The surface that this antibody Fv covered on the Fe-S cluster assembly protein HesB, from Actinomycetes, combined a pair of strands and the acidic turn between them with a neighboring helix and the loop that follows it. All structures and binding effects described here were computed, and none was measured.

Target sequence: MLDITHAASAVIAGLAGDADGDDGGLRIGWSERDGVRAITLAVPARPAAHDEVLLAPSGGRVFVAPDAARHLRGKLLDVRMDVDGQFRFAINHRL

Starting binder: VH: QVQLVQSGAEVKKPGASVKVSCKAFGYNFTSYIIHWVRQAPGQGLEWVGWINTLIGVTKYAQKFQGRVTMTRDTSISTAYMELSRLRSDDTAVYYCARINILTPHGKMDVWGQGTMVTVSS VL: DIQMTQSPSSVSASVGDRVTIACRASQDISNKLNWYQQRPGKAPQLLIYAASTLQSGVPSRFSGSGSGTDFTLTINSLQPEDFATYYCQQVDRLPYTFGGGTKLEIK

In silico complex, binder last:
């Protein structure tokens, strides 16, 4: 199961506060291109057909593409803020 | 309609402080960083600093460090800039502008109407 | 700090003319340059971001080009509403610095 840090959960929940209708979330996908296999992140995003919907611990939604789910075992979704004040999400190995 | 609406013009004496407000309408306030930019009469644009509205972290241009404080109140979708120990060369129009909290483009796509701050003895 | 140099500081042109405005960065900023239009008494408005991408709603007579240190804004077929001051801004690193502006006057 994917673990989600408190910081990442709080930022995702903040995205869900858009009063204009669609609940924003973070979508986790899987890419296999030119021999490179990687987990992909899209934020803000809407769910695609057949996505699994996860509720982050402090609210917010995470959408997991069907072909990504098996690659999230033992992984941690985290966020950091860069020097411009913007957030960048990442998926790391959990220890 | 997406907009930023700022507080009205201020006239201050040297040594005083001013607090300018910037209220957001029509979008999720915590999805955008608020930047402050000023323009002295007849002059160009000068970046003052930013506030991350979601978590309240700030960064200021070095020339304003120690004199400027940026805050926000998410319950009323409002950002504030306070400038202390005013000097005559702080006379300017002060703008707030937004940048998306997640995108790398750094584009200021919506600006407030500006707040004239006049510092005169 | 990255210094941004705009030229010319002012230009007079007629409706229908093609006008170019240059912006030079003191250091390589990749494509991290935005252009703004400021009409008298109004706040700046975003025209172009990422050096060449037109903001939604901006007329197609505006275009941007360049990367690294040298950038241009071009207005094809100048219109009366284009009377304004134009600013470039680098967004590669803080502080986000602006060029000194180019005032466009319509003859």
């Amino acid at each position: 199961m994917l673990d989600i840090t408190h910081a990442a959960s709080a930022v995702i929940a903040g995205l869900a506060g858009d009063a204009d209708g669609d609940d924003g979330g973070l979508r986790i996908g899987w890419s296999e291109r030119d021999g490179v296999r990687a987990i992909t992140l899209a934020v803000p995003a809407r769910p695609a057909a057949h996505d699994e919907v996860l509720l982050a611990p402090s609210g917010g939604r995470v959408f997991v593409a069907p072909d990504a789910a098996r690659h999230l075992r033992g992984k941690l979704l985290d966020v950091r803020m860069d020097v411009d004040g913007q957030f960048r999400f990442a998926i790391n190995h959990r220890l | 309609q997406v907009q930023l609406v700022q507080s009205g013009a201020e006239v201050k004496k040297p040594g005083a402080s001013v607090k300018v407000s910037c209220k957001a309408f029509g979008y999720n306030f915590t999805s955008y960083i608020i930047h402050w930019v000023r323009q002295a009469p007849g002059q160009g644009l000068e970046w003052v600093g930013w506030i991350n509205t979601l978590i309240g972290v700030t960064k200021y241009a070095q020339k304003f460090q120690g004199r400027v404080t940026m805050t926000r109140d998410t319950s009323i979708s409002t950002a504030y800039m306070e400038l202390s120990r005013l000097r005559s060369d702080d006379t300017a129009v002060y703008y707030c502008a937004r940048i998306n909290i997640l995108t790398p483009h750094g584009k200021m796509d919506v600006w407030g109407q500006g707040t004239m701050v006049t510092v005169s003895s | 700090d990255i210094q941004m140099t705009q030229s010319p500081s002012s230009v007079s042109a007629s409706v229908g003319d093609r006008v170019t405005i240059a912006c030079r960065a003191s250091q390589d900023i990749s494509n991290k340059l935005n252009w703004y239009q400021q009409r008298p008494g109004k706040a700046p408005q975003l025209l172009i971001y990422a050096a060449s991408t037109l903001q939604s709603g901006v007329p197609s007579r505006f275009s941007g080009s360049g990367s690294g240190t040298d950038f241009t804004l071009t207005i094809n077929s100048l219109q009366p509403e284009d009377f304004a001051t134009y600013y470039c801004q680098q967004v590669d690193r803080l502080p986000y610095t602006f060029g000194g502006g180019t005032k466009l006057e319509i003859k």

Numbering is sequential along each chain and follows no antibody scheme. Binder residues are marked heavy or light. Each design was compared with the parent sequence, meaning the best one up to that point.

## Design 1: heavy 52 and light 96

Heavy Asn52Arg/light Tyr96Phe was evaluated for its effect on binding, and the prediction was strongly unfavorable. Heavy Asn52 had hydrogen-bonded to the backbone of target Gly85, and light Tyr96 to target Asp84. The mutant could not be placed reliably. Arginine may be too long for a site so near the target backbone, and phenylalanine lacks the bonding hydroxyl, so either could have contributed.

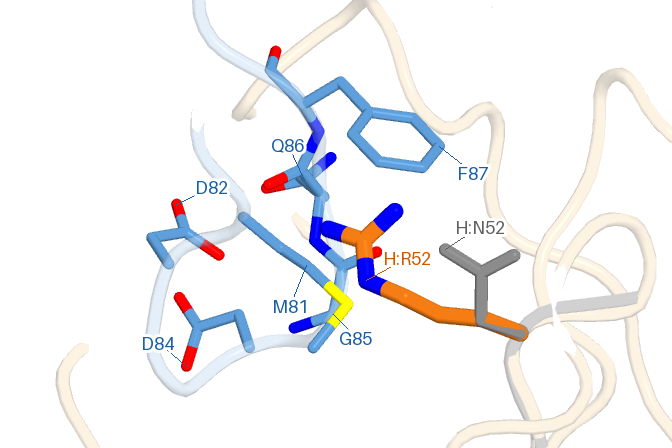
Heavy Asn52Arg, laid onto the parent pose near target Asp84, Gly85 and Phe87, with the old side chain gray, the new one orange and target residues blue. In every panel, a dashed line is a polar contact in that particular model; the text goes by what most predictions agree on, which may be fewer bonds.

## Design 2: heavy 54 and 103

Taken together, heavy Leu54Phe/Thr103Pro appeared about neutral for predicted binding. Like leucine, phenylalanine at heavy 54 lay against target Val11 and Phe87, a nonpolar patch suited to either. Proline gave up the backbone hydrogen bond from heavy 103 to target Gln86. New bonds from the heavy Leu102 backbone to that glutamine and from heavy His105 to target Asp84 may have compensated. Neither mutation was kept.

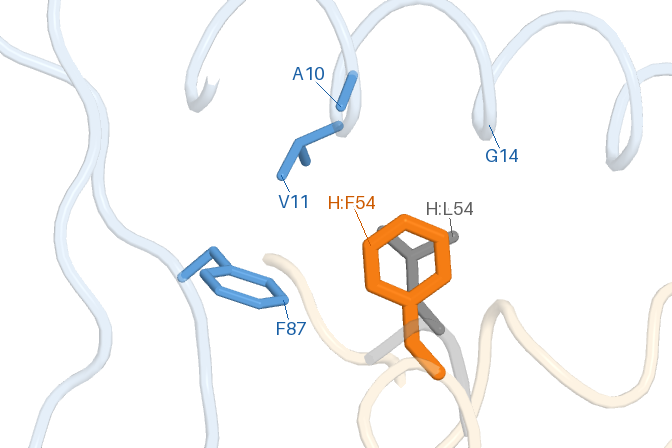
Heavy Leu54Phe beside target Val11 and Phe87.

## Design 3: heavy 26 and 50

Relative to the parent sequence, heavy Gly26Met/Trp50Leu was predicted to bind far worse. Heavy Trp50 had covered target Asp84 and Gly85, whereas heavy Gly26 had made no consistent contact. No dependable complex emerged. Losing the broad ring over the turn was the likelier cause, although the pair did not isolate it.

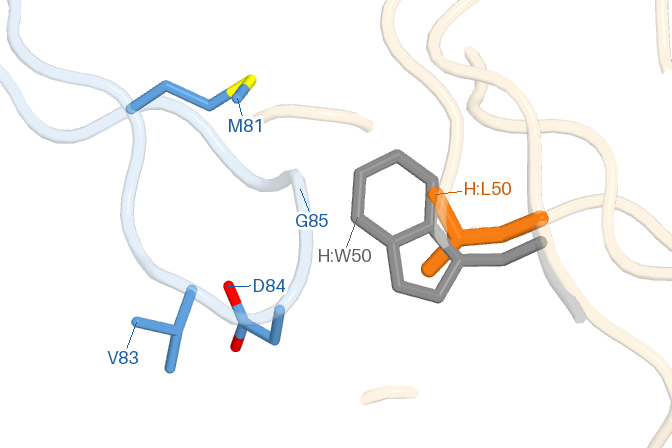
Heavy Trp50Leu near target Asp84 and Gly85.

## Design 4: heavy 101

Carrying heavy Ile101Ala, the binder improved in predicted binding. Both residues formed a backbone-to-backbone hydrogen bond with target Phe87 and rested against it, so the contacts did not explain the gain. A smaller side chain may have let CDR-H3 settle more easily along the strand. The mutation entered the parent sequence.

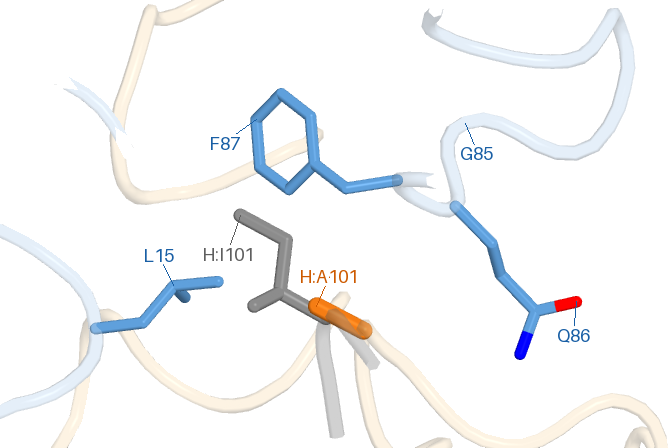
Heavy Ile101Ala with target Leu15, Gln86 and Phe87.

## Design 5: light 96

Light Tyr96Phe was assessed alone, and the computed call was unfavorable. The ring still touched target Asp84 but no longer hydrogen-bonded to it, and heavy Thr30 lost its bond to the backbone of target Gly14. This suggested that the hydroxyl was a useful partner for the carboxylate. The setback was smaller than in design 1, hinting that heavy Asn52Arg had added a cost there.

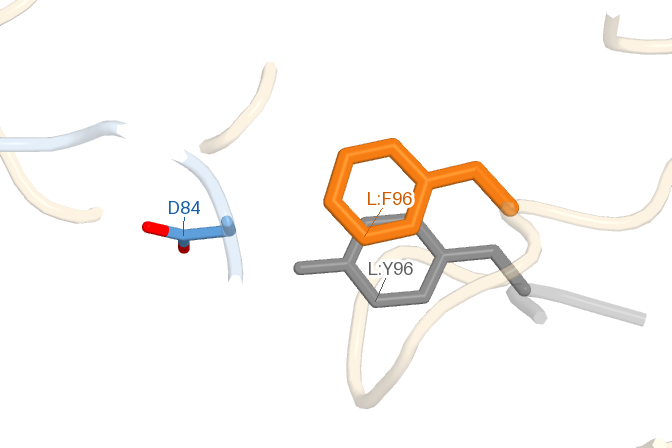
Light Tyr96Phe next to target Asp84.

## Design 6: heavy 106

On its own, heavy Gly106Leu appeared to favor binding in the prediction. Glycine had made no lasting contact, while leucine reached target Asp84 and Gln86, and the heavy Leu102 backbone gained a hydrogen bond to that glutamine. Leucine probably filled unused space, since even polar residues offer carbon atoms to rest against. It was carried forward.

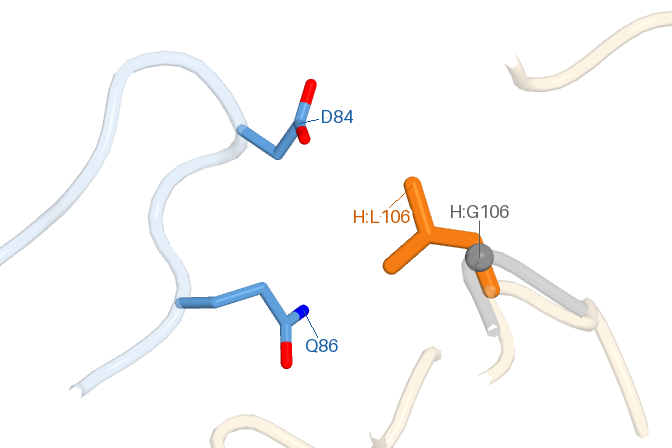
Heavy Gly106Leu with target Asp84 and Gln86.

## Design 7: heavy 33

Compared with the parent sequence, heavy Ile33Trp was expected to bind much more weakly. Isoleucine had sat against target Gly85 and Gln86, and the mutant had no trustworthy placement. The much larger indole probably could not fit so close to the strand.

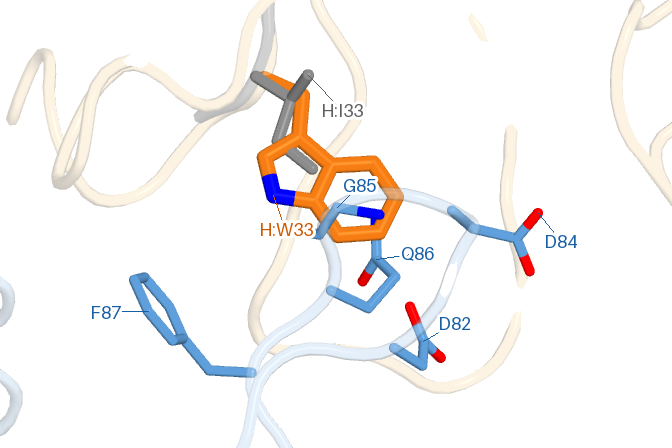
Heavy Ile33Trp, laid onto the parent pose near target Gly85 and Gln86.

## Design 8: heavy 50

With heavy Trp50Ile, the binder was severely impaired in modelled binding. Isoleucine kept contact with target Asp84 but not Gly85, and light Leu94 replaced heavy Leu106 against the aspartate. Glycine leaves its backbone exposed to a flat ring, and a short, branched side chain presumably could not provide the same cover.

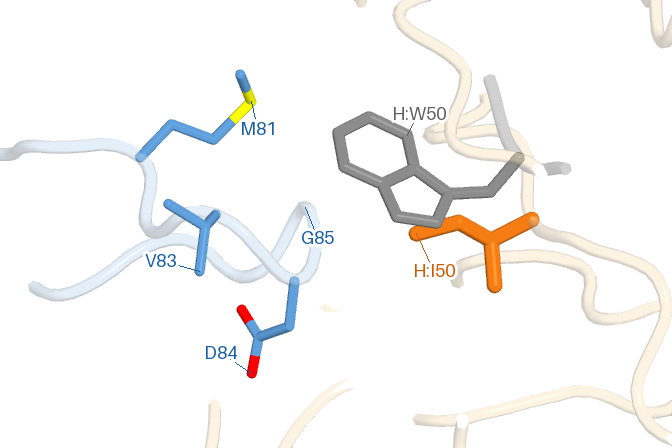
Heavy Trp50Ile beside target Asp84 and Gly85.

## Design 9: heavy 102 and light 91

Heavy Leu102Val/light Val91Thr was evaluated, and the predicted effect on binding was favorable. Heavy Val102 stayed against target Leu15 and Val43 but left Phe87 and Phe89, and its backbone hydrogen bond moved from target Gln86 to Arg88. Light 91 made no consistent target contact as either residue. A better seating of CDR-H3 was plausible, though neither mutation could be credited alone. Both joined the parent sequence.

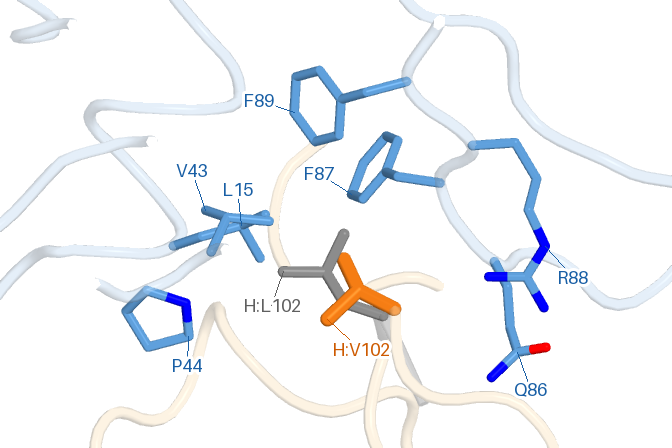
Heavy Leu102Val among target Leu15, Val43, Arg88 and Phe89.

## Design 10: heavy 28 and 106

As a pair, heavy Asn28Thr/Leu106Pro appeared to disfavor computed binding. Heavy Asn28 had hydrogen-bonded to the backbones of target Gly14 and Leu15, whereas threonine only grazed target Asp18. Proline lost the leucine's contacts with target Asp84 and Gln86. Nearby, heavy Ser31 took over from heavy Thr30 in bonding to target Gly14, and heavy Leu54 left the helix. Either mutation could have caused the decline.

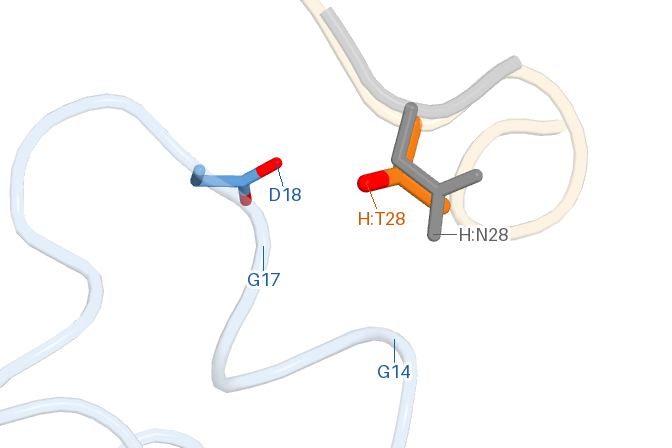
Heavy Asn28Thr near target Gly14, Gly17 and Asp18, with the parent laid onto the new pose.

## Design 11: heavy 102

Against the parent sequence, heavy Val102Asp was predicted to bind far worse. Valine had occupied the hydrophobic patch at target Leu15 and Val43, and no reliable arrangement was found for the mutant. Burying a charge there would probably strip away its water without supplying a partner.

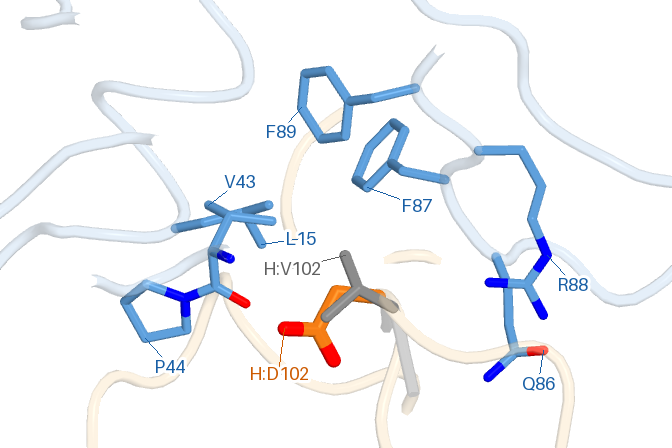
Heavy Val102Asp, laid onto the parent pose near target Leu15 and Val43.

## Design 12: heavy 28 and 101

Carrying heavy Asn28Thr/Ala101Leu, the binder was greatly impaired in predicted binding. Threonine again lost the asparagine's bonds to the helix backbone. Heavy Leu101 preserved both the bond and the packing with target Phe87, but adjacent heavy Val102 lost target Leu15. A penalty for bulk at heavy 101 would agree with design 4, although it was not isolated here.

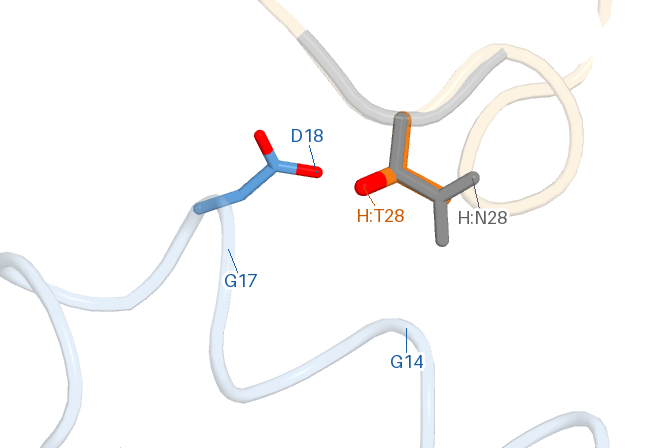
Heavy Asn28Thr beside target Gly14, Gly17 and Asp18, with the parent superposed on the new pose.

## Design 13: heavy 106 and light 96

Heavy Leu106Phe/light Tyr96His was assessed for binding, and the computed call was strongly unfavorable. Phenylalanine only brushed target Asp84 and Gln86, where leucine had fitted closely, while histidine kept a hydrogen bond to the aspartate. The backbones of heavy Val102 and Thr103 lost their bonds to target Arg88 and Gln86, respectively, and the threonine bonded to target Phe87 instead. The rigid phenyl ring may have displaced CDR-H3, but the histidine could also have contributed.

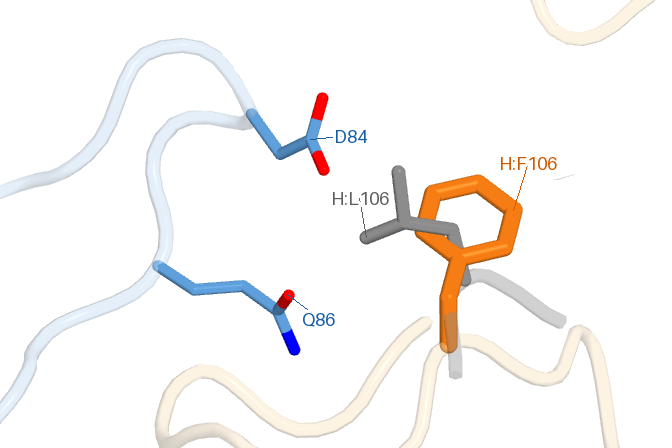
Heavy Leu106Phe with target Asp84 and Gln86.

## Design 14: heavy 57

Taken alone, heavy Val57Ile appeared binding-neutral in the prediction. Both side chains leaned on target Met81, whose flexible, nonpolar side chain seemed to accommodate the extra carbon without benefit. The parent sequence kept valine.

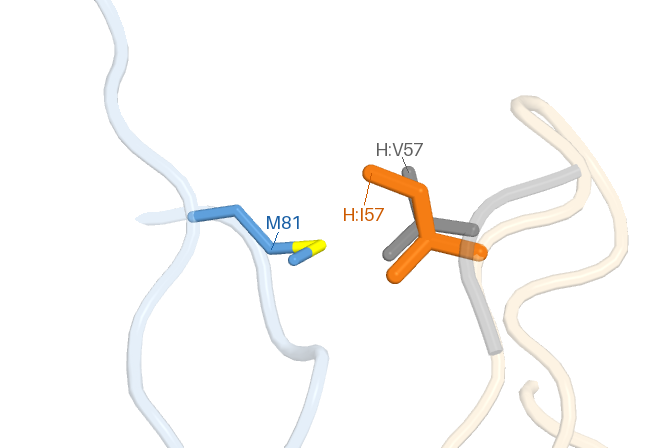
Heavy Val57Ile next to target Met81.

## Design 15: heavy 28 and 50

Relative to the parent sequence, heavy Asn28Ser/Trp50Asn was modelled as binding much worse. Serine kept the bond to the backbone of target Leu15 and traded the one to Gly14 for one to Asp18. Heavy Asn50 bonded to the backbone of target Asp84 but no longer covered the turn, and CDR-H3 lost backbone bonds from heavy Val102 and Thr103. The new polar contacts apparently did not repay these losses. Removing tryptophan fitted the earlier pattern, though the serine's share was unknown.

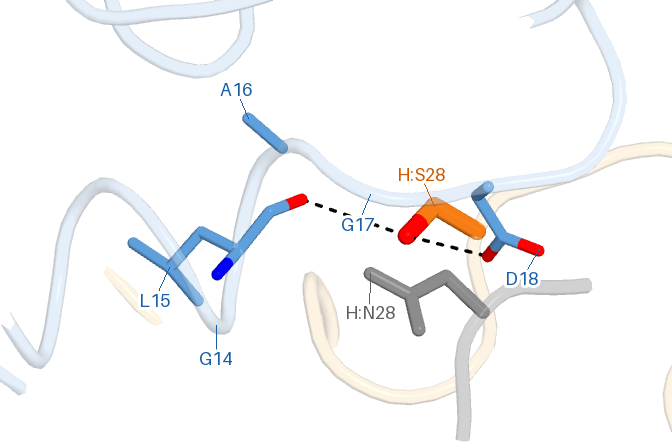
Heavy Asn28Ser near target Gly14, Leu15 and Asp18.

## Design 16: heavy 50

With heavy Trp50Val, predicted binding was severely impaired. Valine scarcely reached target Asp84 and missed Gly85. Heavy Ala101 also lost its packing with target Phe87, and heavy Val102 its contacts with target Leu15 and Arg88. Despite new contacts from heavy Ile55 and light Leu94, the interface seemed to need the large ring to stay seated.

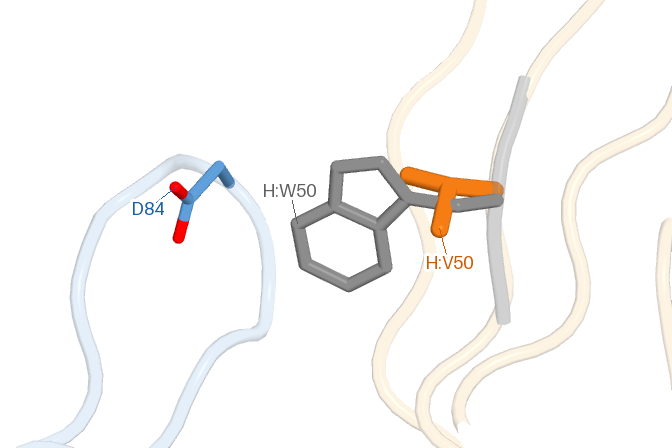
Heavy Trp50Val beside target Asp84, with the parent laid onto the new pose.

## The resulting sequence

Design 9 was the best overall, carrying heavy Ile101Ala/Leu102Val/Gly106Leu and light Val91Thr. It was predicted to bind far better than the starting binder, and its interface was modelled with confidence.

Final binder: VH: QVQLVQSGAEVKKPGASVKVSCKAFGYNFTSYIIHWVRQAPGQGLEWVGWINTLIGVTKYAQKFQGRVTMTRDTSISTAYMELSRLRSDDTAVYYCARINAVTPHLKMDVWGQGTMVTVSS VL: DIQMTQSPSSVSASVGDRVTIACRASQDISNKLNWYQQRPGKAPQLLIYAASTLQSGVPSRFSGSGSGTDFTLTINSLQPEDFATYYCQQTDRLPYTFGGGTKLEIK

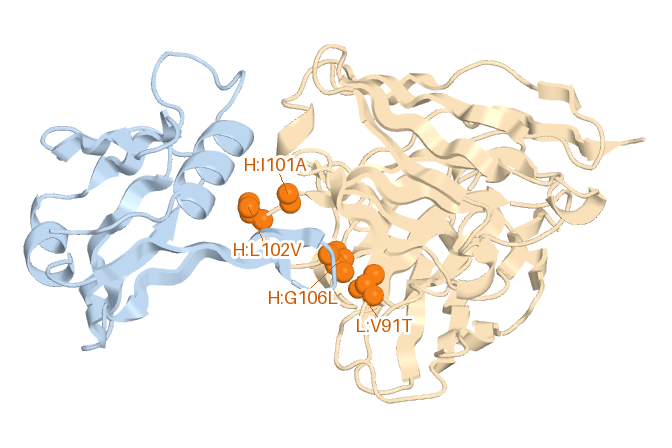
The whole final complex, with the target pale blue, the binder pale orange and side chains that differ from the start as orange spheres.

## What the predictions favored

The predictions favored close cover of target Asp84 through Phe87. Tryptophan was preferred at heavy 50, where every design with a smaller residue fared far worse. Around it, the preferred set was isoleucine at heavy 33, leucine at heavy 106 and a hydrogen-bonding tyrosine at light 96. Asparagines at heavy 28 and 52 bonded to the target backbone at the helix and turn, though both were varied only in paired mutations.

Along the strand, the predictions favored backbone hydrogen bonds from CDR-H3, a small alanine at heavy 101 and a nonpolar residue at heavy 102, best as valine accompanied by light Thr91. Heavy 57, and apparently heavy 54, tolerated a larger hydrophobic residue. The predictions argued against shrinking heavy 50, placing tryptophan at heavy 33, adding bulk at heavy 101, putting a negative charge at heavy 102 or removing the hydroxyl at light 96.